# Designing an antibody Fv against Aquimarina DinB

The target, a putative damage-inducible protein DinB from Aquimarina: MNIKDSIKKYDEVFEGEPWFGISMLKSLEHIPILFWDKKPNKVSHSISELVYHLIDWRGFVIEKLKGNKAFDIELNSEKDWRKDVSIQNEKEKKKILEELIETQNIICELLLAKPNSWLNEQVAGRQYRNEYMISGVIQHDIYHLGQINMVYSQLK

The starting antibody Fv: VH: QVQLVQSGAEVRKPGASVTVSCKTSGYKFNTGNIVWVRQAPGQGLEWMGVINSGNGETYFAQKFKGRVTLTRDTSTSTVFMELSSLRSDDTAIYYCARGVNVGGGVPGPGILAFWGQGTLVTVSS VL: DIVMTQSPLSLPVTPGEAASISCRSSQSLLNEDDIDYLDWYLQKPGQSPQLLIYLEEIRFTGVPHRFSGSGSGTEFTLKISRVEAEDVGVYYCMQSLEGPTFGQGTKVEIK

Backbone model:
């Protein structure tokens, strides 16, 4: 998988027509705001929490694309899962979707600048290759898109 | 959101010079190229030159070498295009665009993902 | 300089029909990594150009899926599967391999 193919895959999952169904952005736009802060049970994440989580892990990828060796997100910390998130109206929903779109644009722009050989290099400050991280962020979107759609199905 | 805002329309006589500014926002100014493209009335797009906003290096279309100067002011995130020795056939809309870098090793300025609104320069005798 | 040649130069269309625009370069735009440095722009009436397709086939963010690019080397095609009224304007191909050069433009208009 080269840089061009990575960008194509990421775009298809994010706003295109992925093989498995509806893209991330189309799914989020479809879900009415009144469901975004609700949880189907006390141990589940809300859609709002999942969206912030996606943004923050996309932020991790952005910092590693920039070569930031020291940047990290500790699992199960507040950097991993923000506490007390709320998205209460259509204006706030539009704003957070614009933030998510901005992370897509930045990731694709930074990837576009990389030679294909960069995929075989180690991620700055990590013991795995950039190809693994890029495949991982695409997989992470798909994983949480499934959760977002399940949460919505349980609440509607 | 990336924005490029250009200075207003200019009128000049043949032999004069003109400077068009391009102020950028919504991205790290030092990470890309600013590309200048013009469009004469009823004509297609014609690139003029490129400035790397990070290091200030420039290169130009052969047609414009010697007449076009590109400079930058990093404190205001602004690029300036000066076209000298104006002729009536320099009448055109002048655009700035942000070139997004594409794969290391190619000499091109990248893809022109974001464009300014255009600046009409009229050269009349 | 790499010369970009478009055809047709004028393309009247009926809304809902498909449209196809060809672009030919004077030399291969394919680099050693098998990437074609060919981009497509649309300039709607009274507007600045906007990016549609880059690296031959990748849609820029927000571009409708009715737009697609294909081709390789020296021959490229932009297709619009179902033309809409908002698609009118002038379409340009551009090579981004070196100092950029544009095709002459293809004016798409409703007939």
């Amino acid at each position: 998988m080269n840089i061009k193919d990575s960008i194509k895959k990421y775009d298809e999952v994010f706003e295109g027509e992925p093989w498995f169904g509806i893209s991330m952005l189309k799914s989020l736009e479809h879900i009415p705001i009144l469901f975004w802060d609700k949880k189907p049970n006390k141990v589940s994440h809300s859609i709002s929490e999942l969206v912030y989580h996606l943004i923050d892990w996309r932020g991790f990828v952005i910092e590693k694309l920039k070569g930031n060796k020291a940047f990290d997100i500790e699992l199960n910390s507040e950097k991993d899962w923000r506490k007390d998130v709320s998205i209460q109206n259509e204006k706030e929903k539009k704003k957070i979707l614009e933030e998510l779109i901005e992370t897509q644009n930045i990731i694709c722009e930074l990837l576009l600048a990389k030679p294909n050989s960069w995929l075989n290099e180690q991620v700055a400050g990590r013991q795995y290759r950039n190809e693994y991280m890029i495949s991982g962020v695409i997989q992470h979107d798909i994983y949480h898109l499934g959760q977002i759609n399940m949460v919505y199905s349980q609440l509607k | 959101q990336v924005q490029l805002v250009q200075s207003g329309a200019e009128v000049r006589k043949p032999g004069a010079s003109v400077t068009v500014s391009c102020k950028t926002s919504g991205y790290k100014f030092n990470t890309g190229n600013i590309v200048w493209v013009r469009q004469a009335p009823g004509q297609g797009l014609e690139w003029m030159g490129v400035i790397n906003s990070g290091n200030g290096e420039t290169y130009f279309a052969q047609k414009f070498k010697g007449r076009v100067t590109l400079t930058r002011d990093t404190s205001t995130s602004t690029v300036f295009m000066e076209l000298s020795s104006l002729r009536s056939d320099d009448t055109a809309i002048y655009y700035c665009a942000r070139g997004v870098n594409v794969g290391g090793g190619v000499p091109g300025p990248g893809i022109l993902a974001f464009w300014g609104q255009g600046t009409l320069v009229t050269v009349s005798s | 300089d790499i010369v970009m040649t478009q055809s047709p130069l004028s393309l009247p269309v009926t809304p809902g029909e498909a449209a196809s625009i060809s672009c030919r370069s004077s030399q291969s735009l394919l680099n050693e990594d098998d990437i074609d440095y060919l981009d497509w722009y649309l300039q709607k009436p009274g507007q600045s150009p906007q990016l549609l397709i880059y690296l031959e086939e990748i849609r820029f963010t927000g571009v409708p899926h009715r737009f697609s690019g294909s081709g390789s080397g020296t021959e490229f095609t932009l297709k619009i599967s179902r033309v809409e009224a908002e698609d009118v304007g002038v379409y340009y191909c551009m090579q981004s391999l070196e100092g950029p050069t544009f095709g002459q433009g293809t004016k798409v208009e409703i007939k």

The site spans helical target residues Lys4, Ile7, Lys8, Asn105, Glu109 and Leu112, plus a loop from Glu15 to Glu17. At the start, the heavy chain (HC) meets Glu109 and Leu112 through CDR-H3, while the light chain (LC) uses CDR-L2 and neighboring framework.

All structures and effects here are computed, and none rests on a binding measurement. Numbering is sequential along each chain, and residues without an HC or LC label belong to the target. Each trial is compared with the working design, the best one so far.

## CDR-H3 and CDR-L2

Trial 1. What does HC Asn101Val, in CDR-H3, do to binding?

Result: Predicted affinity increases, and the edit joins the working design. Both side chains only graze Leu112 and Ala113, so contacts do not explain the gain. Branched, nonpolar valine may favor a useful loop shape.

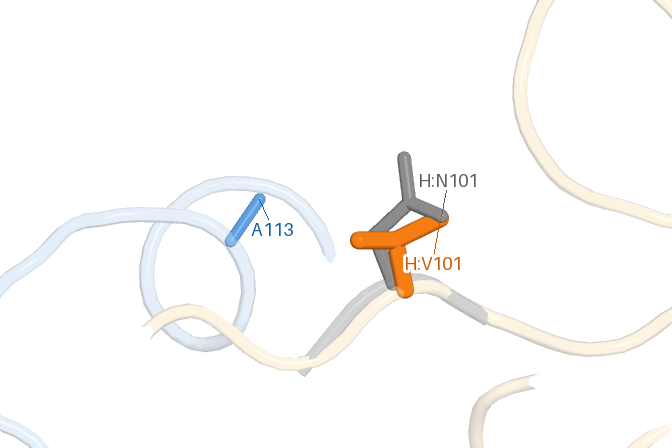
HC Asn101Val beside target Ala113, with the old side chain in gray, the new one in orange and target residues in blue. These views use one predicted model apiece and draw its polar contacts as dashes; the text counts only contacts that most of the models share.

Trial 2. What follows from LC Glu57Lys, in CDR-L2?

Result: The edit is predicted to weaken binding greatly. The glutamate rests against Lys4 and Lys8 and forms salt bridges with both, whereas the variant has no reliable modelled placement. A positive charge next to these lysines probably repels them.

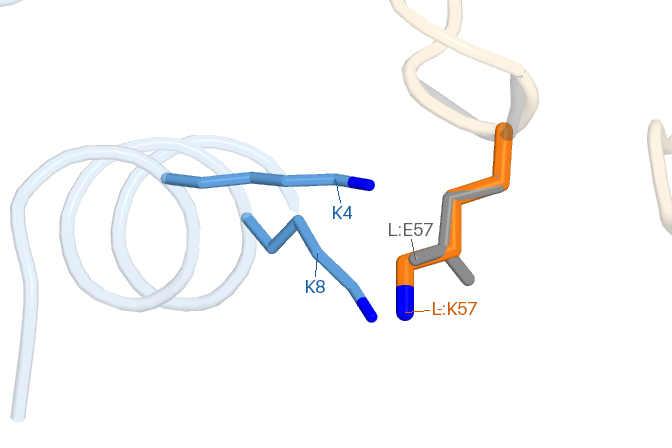
LC Glu57Lys laid onto the earlier design's pose, with target Lys4 and Lys8.

Trial 3. How does HC Gly103Pro, in CDR-H3, fare?

Result: Predicted affinity decreases sharply. The glycine makes a backbone-to-backbone hydrogen bond with Leu112, but with proline the binding arrangement becomes uncertain. Proline restricts the backbone and has no amide hydrogen, either of which could disrupt this pairing.

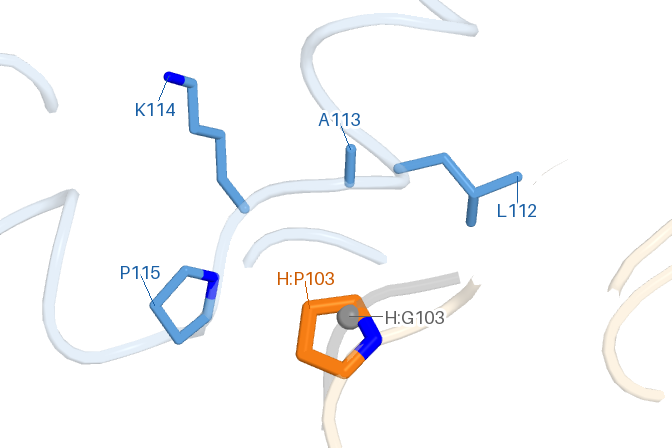
HC Gly103Pro with target Leu112, Ala113, Lys114 and Pro115.

## Around target Glu109 and Leu112

Trial 4. What is the effect of HC Arg98Asn, at the base of CDR-H3?

Result: It is predicted to weaken binding. Arginine forms a salt bridge with Glu109, which the shorter, neutral asparagine hardly reaches. HC Tyr27 gains contact with Ile106, apparently too little to make up for the lost charge pair.

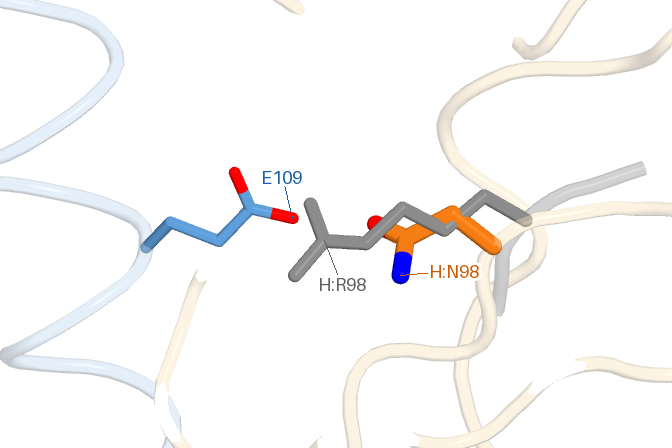
HC Arg98Asn with target Glu109.

Trial 5. What happens with HC Ala113Phe, later in the same loop?

Result: This edit is predicted to strengthen binding and is carried forward. Alanine has no lasting target contact, while phenylalanine lies against both Glu109 and Leu112. HC Val100 now reaches Leu112 too.

Some contacts go: HC Ile111 with Leu112, LC Ile58 with Ile7, and the LC Glu56 salt bridge to Lys4. Covering the leucine and the nonpolar stem of the glutamate plausibly outweighs those losses.

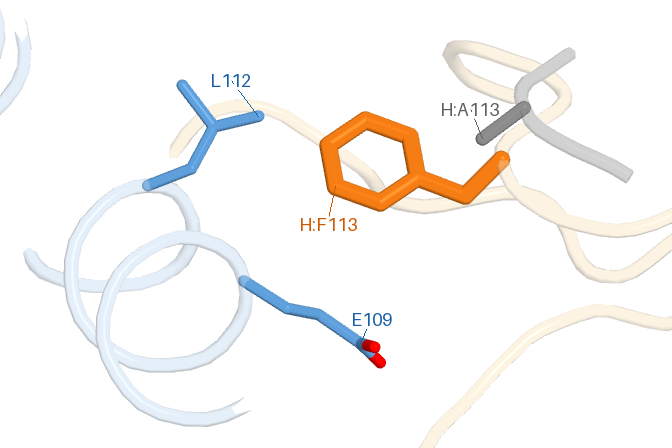
HC Ala113Phe with target Glu109 and Leu112.

Trial 6. How does HC Gly103Ile affect binding?

Result: Predicted affinity decreases. Isoleucine keeps the backbone hydrogen bond to Leu112 and adds packing against Lys114 and Pro115. The LC Glu56–Lys4 and LC Ile58–Ile7 contacts also return, so the contacts alone would suggest a gain. Taken with the proline trial, this points to a loop that needs glycine's backbone freedom.

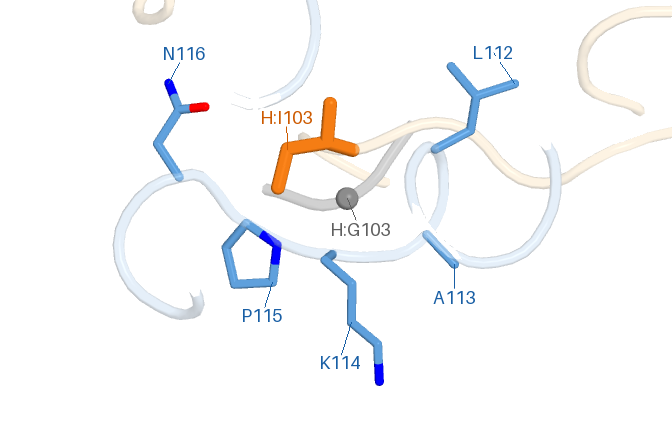
HC Gly103Ile with target Leu112, Ala113, Lys114, Pro115 and Asn116.

Trial 7. What do HC Phe113Gly and HC Phe114Val do together?

Result: The pair is predicted to weaken binding. HC Phe113 covers Glu109 and Leu112, and HC Phe114 brushes Glu109. Neither replacement keeps a steady contact, although HC Ile111 returns to Leu112. Losing the ring at HC 113 is a likely cause, given trial 5, but the two edits cannot be separated here.

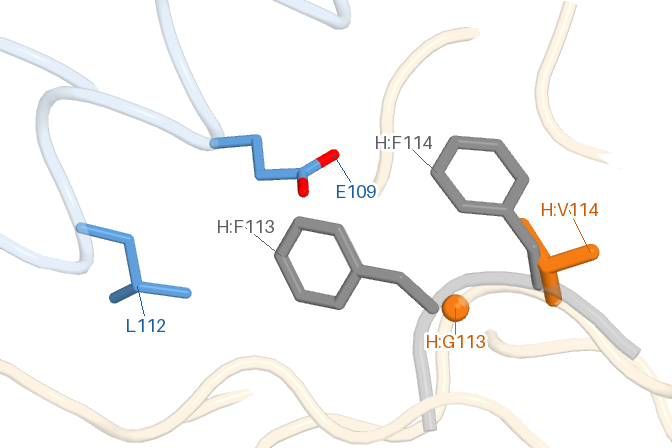
HC Phe113Gly and HC Phe114Val with target Glu109 and Leu112.

Trial 8. What if HC Gly103Ile is combined with the framework edit LC Tyr54Met?

Result: Predicted affinity decreases. The isoleucine behaves as before, retaining the backbone bond and reaching Lys114 and Pro115. LC Tyr54 packs against Leu112, whereas methionine only skims Cys108 and Leu112.

HC Phe29 gains contact with Ile106, and LC Glu56 regains its salt bridge to Lys4. Since the isoleucine is unfavorable alone, methionine's share of the loss is unclear.

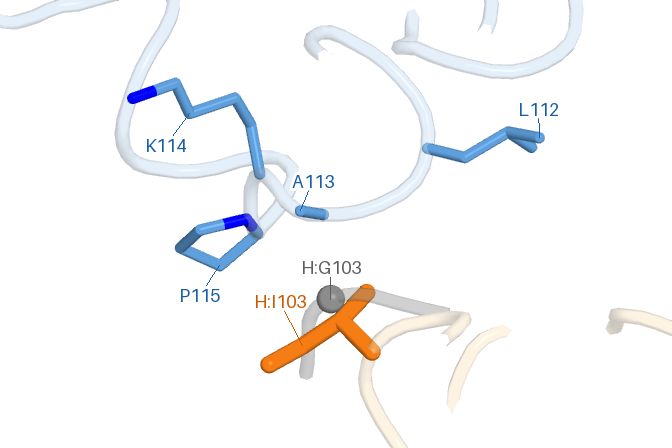
HC Gly103Ile with target Leu112, Ala113, Lys114 and Pro115.

Trial 9. How do HC Val101Ile and HC Val102Ala fare as a pair in CDR-H3?

Result: Together they are predicted to weaken binding. HC 101 still only grazes Leu112 and Ala113, and HC 102 still sits against Leu112. The three contacts lost in trial 5 come back, so the pattern offers no clear explanation. Alanine may cover the leucine less fully, but either edit could be responsible.

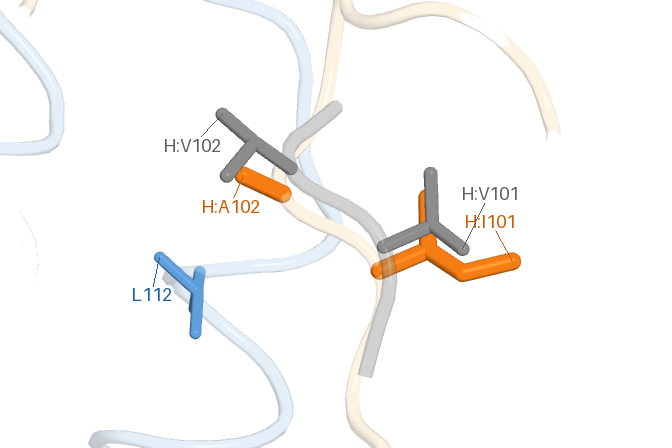
HC Val101Ile and HC Val102Ala with target Leu112.

Trial 10. What comes of HC Val100Lys, also in CDR-H3?

Result: A large decrease in affinity is predicted. Valine nestles against Glu109 and Leu112, and the lysine variant cannot be placed on the target with confidence. Although lysine could in principle pair with a glutamate, this spot probably suits a compact nonpolar group better than a long, charged one.

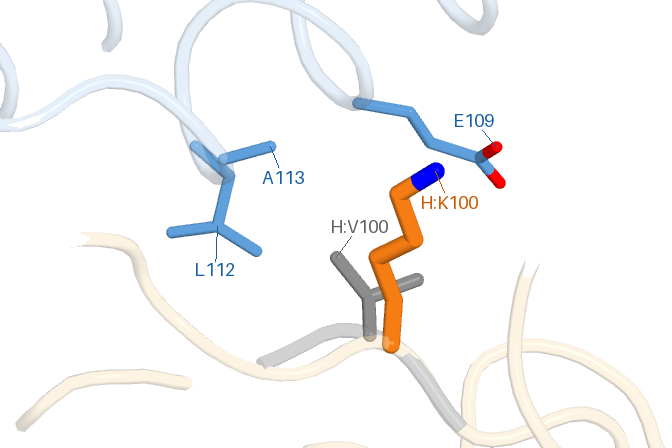
HC Val100Lys with target Glu109, Leu112 and Ala113.

Trial 11. What does LC Tyr54Leu do?

Result: It is predicted to weaken binding. Both residues pack against Leu112, so no lost contact accounts for the difference. Tyrosine's broad, flat ring may fit there better than an aliphatic chain, which would also agree with methionine's lighter touch in trial 8.

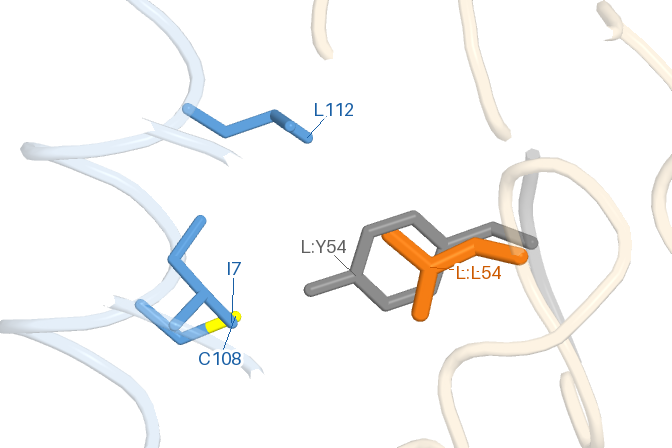
LC Tyr54Leu with target Ile7, Cys108 and Leu112.

## CDR-H1, CDR-H3 and the light-chain loops

Trial 12. What is the effect of HC Gly32Tyr in CDR-H1 together with LC Ile58Val in CDR-L2?

Result: Predicted affinity increases, and both edits enter the working design. The glycine has no stable target contact, but tyrosine packs against Glu109 and hydrogen-bonds to it. At LC 58, valine touches Lys4 and Lys8 just as isoleucine does. The tyrosine's new contacts offer a plausible explanation, though neither edit is tested alone.

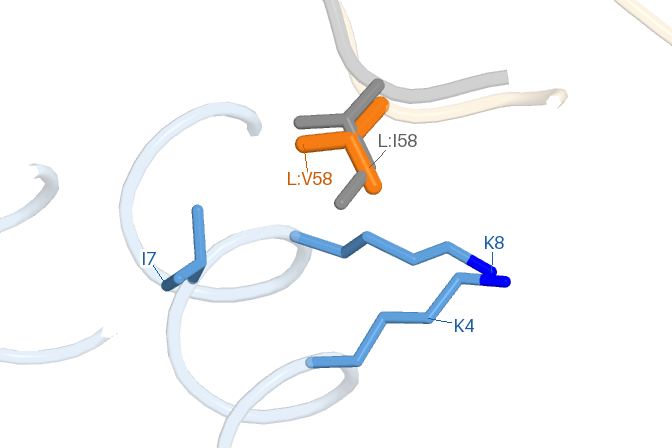
LC Ile58Val with target Lys4, Ile7 and Lys8.

Trial 13. How does binding respond to HC Val102Met?

Result: Predicted affinity decreases. Methionine preserves the contact with Leu112, while elsewhere LC Arg59 loses a salt bridge to Glu12. The longer, more flexible side chain may shift how the Fv sits. Along with trial 9, this suggests that valine's size and shape suit the position.

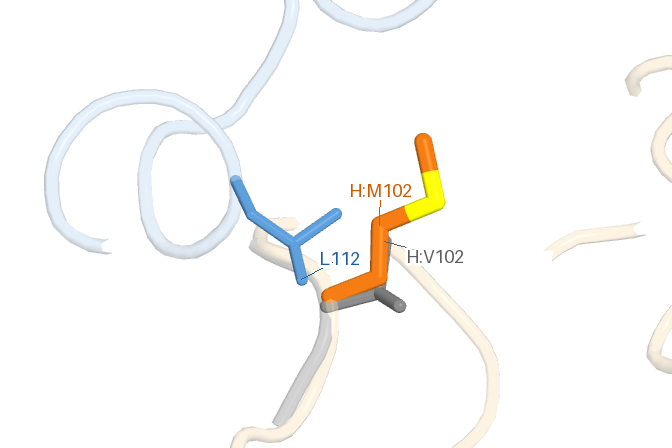
HC Val102Met with target Leu112.

Trial 14. What happens when LC Asp34Gly in CDR-L1 accompanies LC Glu57Ser?

Result: Predicted affinity is essentially unchanged, and the working design stays as it is. LC 34 makes no steady target contact in either form. Serine gives up the glutamate's packing and salt bridges with Lys4 and Lys8 but hydrogen-bonds to Lys8, while LC Glu56 picks up a salt bridge to Lys4.

These substitute contacts may compensate. If so, the large loss in trial 2 owes more to adding a positive charge than to removing the glutamate.

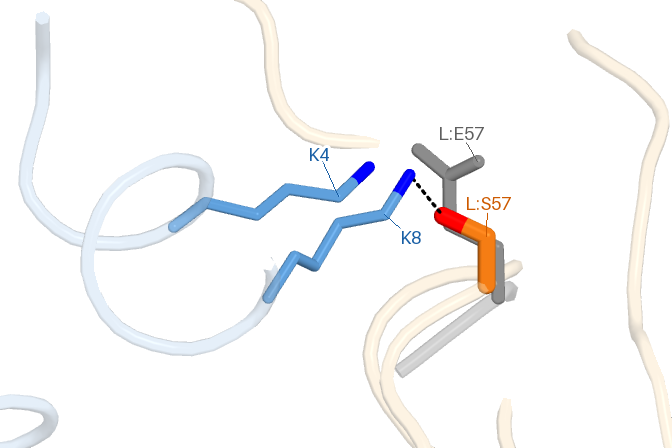
LC Glu57Ser with target Lys4 and Lys8.

Trial 15. What does HC Gly104Ala, in CDR-H3, do?

Result: It is predicted to weaken binding substantially. Glycine scarcely meets Pro115, whereas alanine packs against it, and LC Leu55 gains packing with Lys4. However, HC Tyr32 loses its packing with Glu109, as does LC Thr61 with Gln104. Even one methyl group may alter this loop's conformation enough to disturb distant contacts.

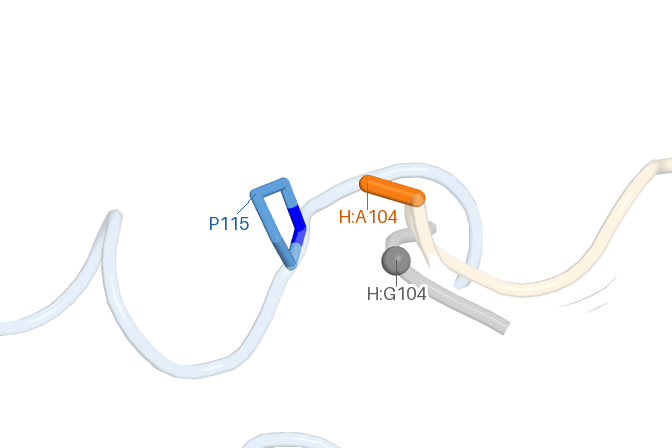
HC Gly104Ala with target Pro115.

## The whole interface

The best design overall comes from trial 12 and carries HC Gly32Tyr, HC Asn101Val, HC Ala113Phe and LC Ile58Val. Its predicted affinity is far higher than the starting Fv's, and its interface is modelled with confidence.

Its sequence: VH: QVQLVQSGAEVRKPGASVTVSCKTSGYKFNTYNIVWVRQAPGQGLEWMGVINSGNGETYFAQKFKGRVTLTRDTSTSTVFMELSSLRSDDTAIYYCARGVVVGGGVPGPGILFFWGQGTLVTVSS VL: DIVMTQSPLSLPVTPGEAASISCRSSQSLLNEDDIDYLDWYLQKPGQSPQLLIYLEEVRFTGVPHRFSGSGSGTEFTLKISRVEAEDVGVYYCMQSLEGPTFGQGTKVEIK

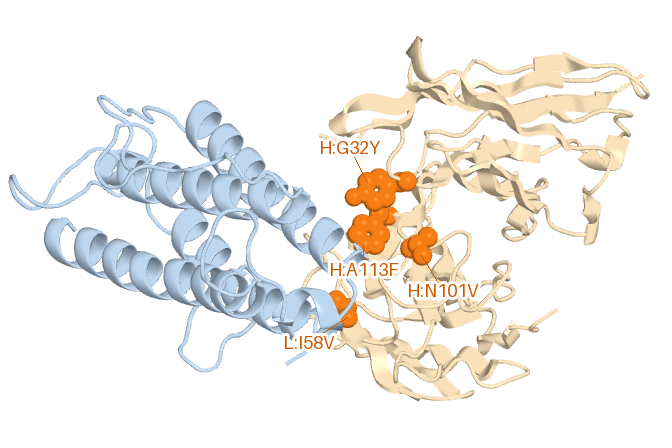
The final complex, with the target in pale blue, the binder in pale orange and side chains that differ from the start as orange spheres.

## What the predictions favor

The predictions favor a binder that surrounds Glu109 and Leu112. Glu109 takes a salt bridge from HC Arg98 and a hydrogen bond from HC Tyr32. Compact valines at HC 100 and HC 102, with aromatic rings at HC 113 and LC 54, cover Leu112, and HC Val100 and HC Phe113 also lie against Glu109. Valine is preferred to asparagine at HC 101 despite little contact. Glycine is favored at HC 103, which pairs with the backbone of Leu112, and at HC 104.

Near Lys4 and Lys8, glutamate suits LC 57, and serine appears tolerable. LC Val58 packs against both lysines, and the LC Leu55 backbone hydrogen-bonds to Lys4. Untested contacts complete the modelled interface: LC Arg59 forms salt bridges with Asp11 and Glu12, while LC Thr61, LC Gly62 and LC His65 hydrogen-bond to Asn105, Glu15 and Glu17, respectively.

The predictions argue against lysine at LC 57 or HC 100, giving up the arginine at HC 98 or the aromatic rings on Leu112, and replacing the glycines at HC 103 and HC 104, even when a larger residue adds contacts.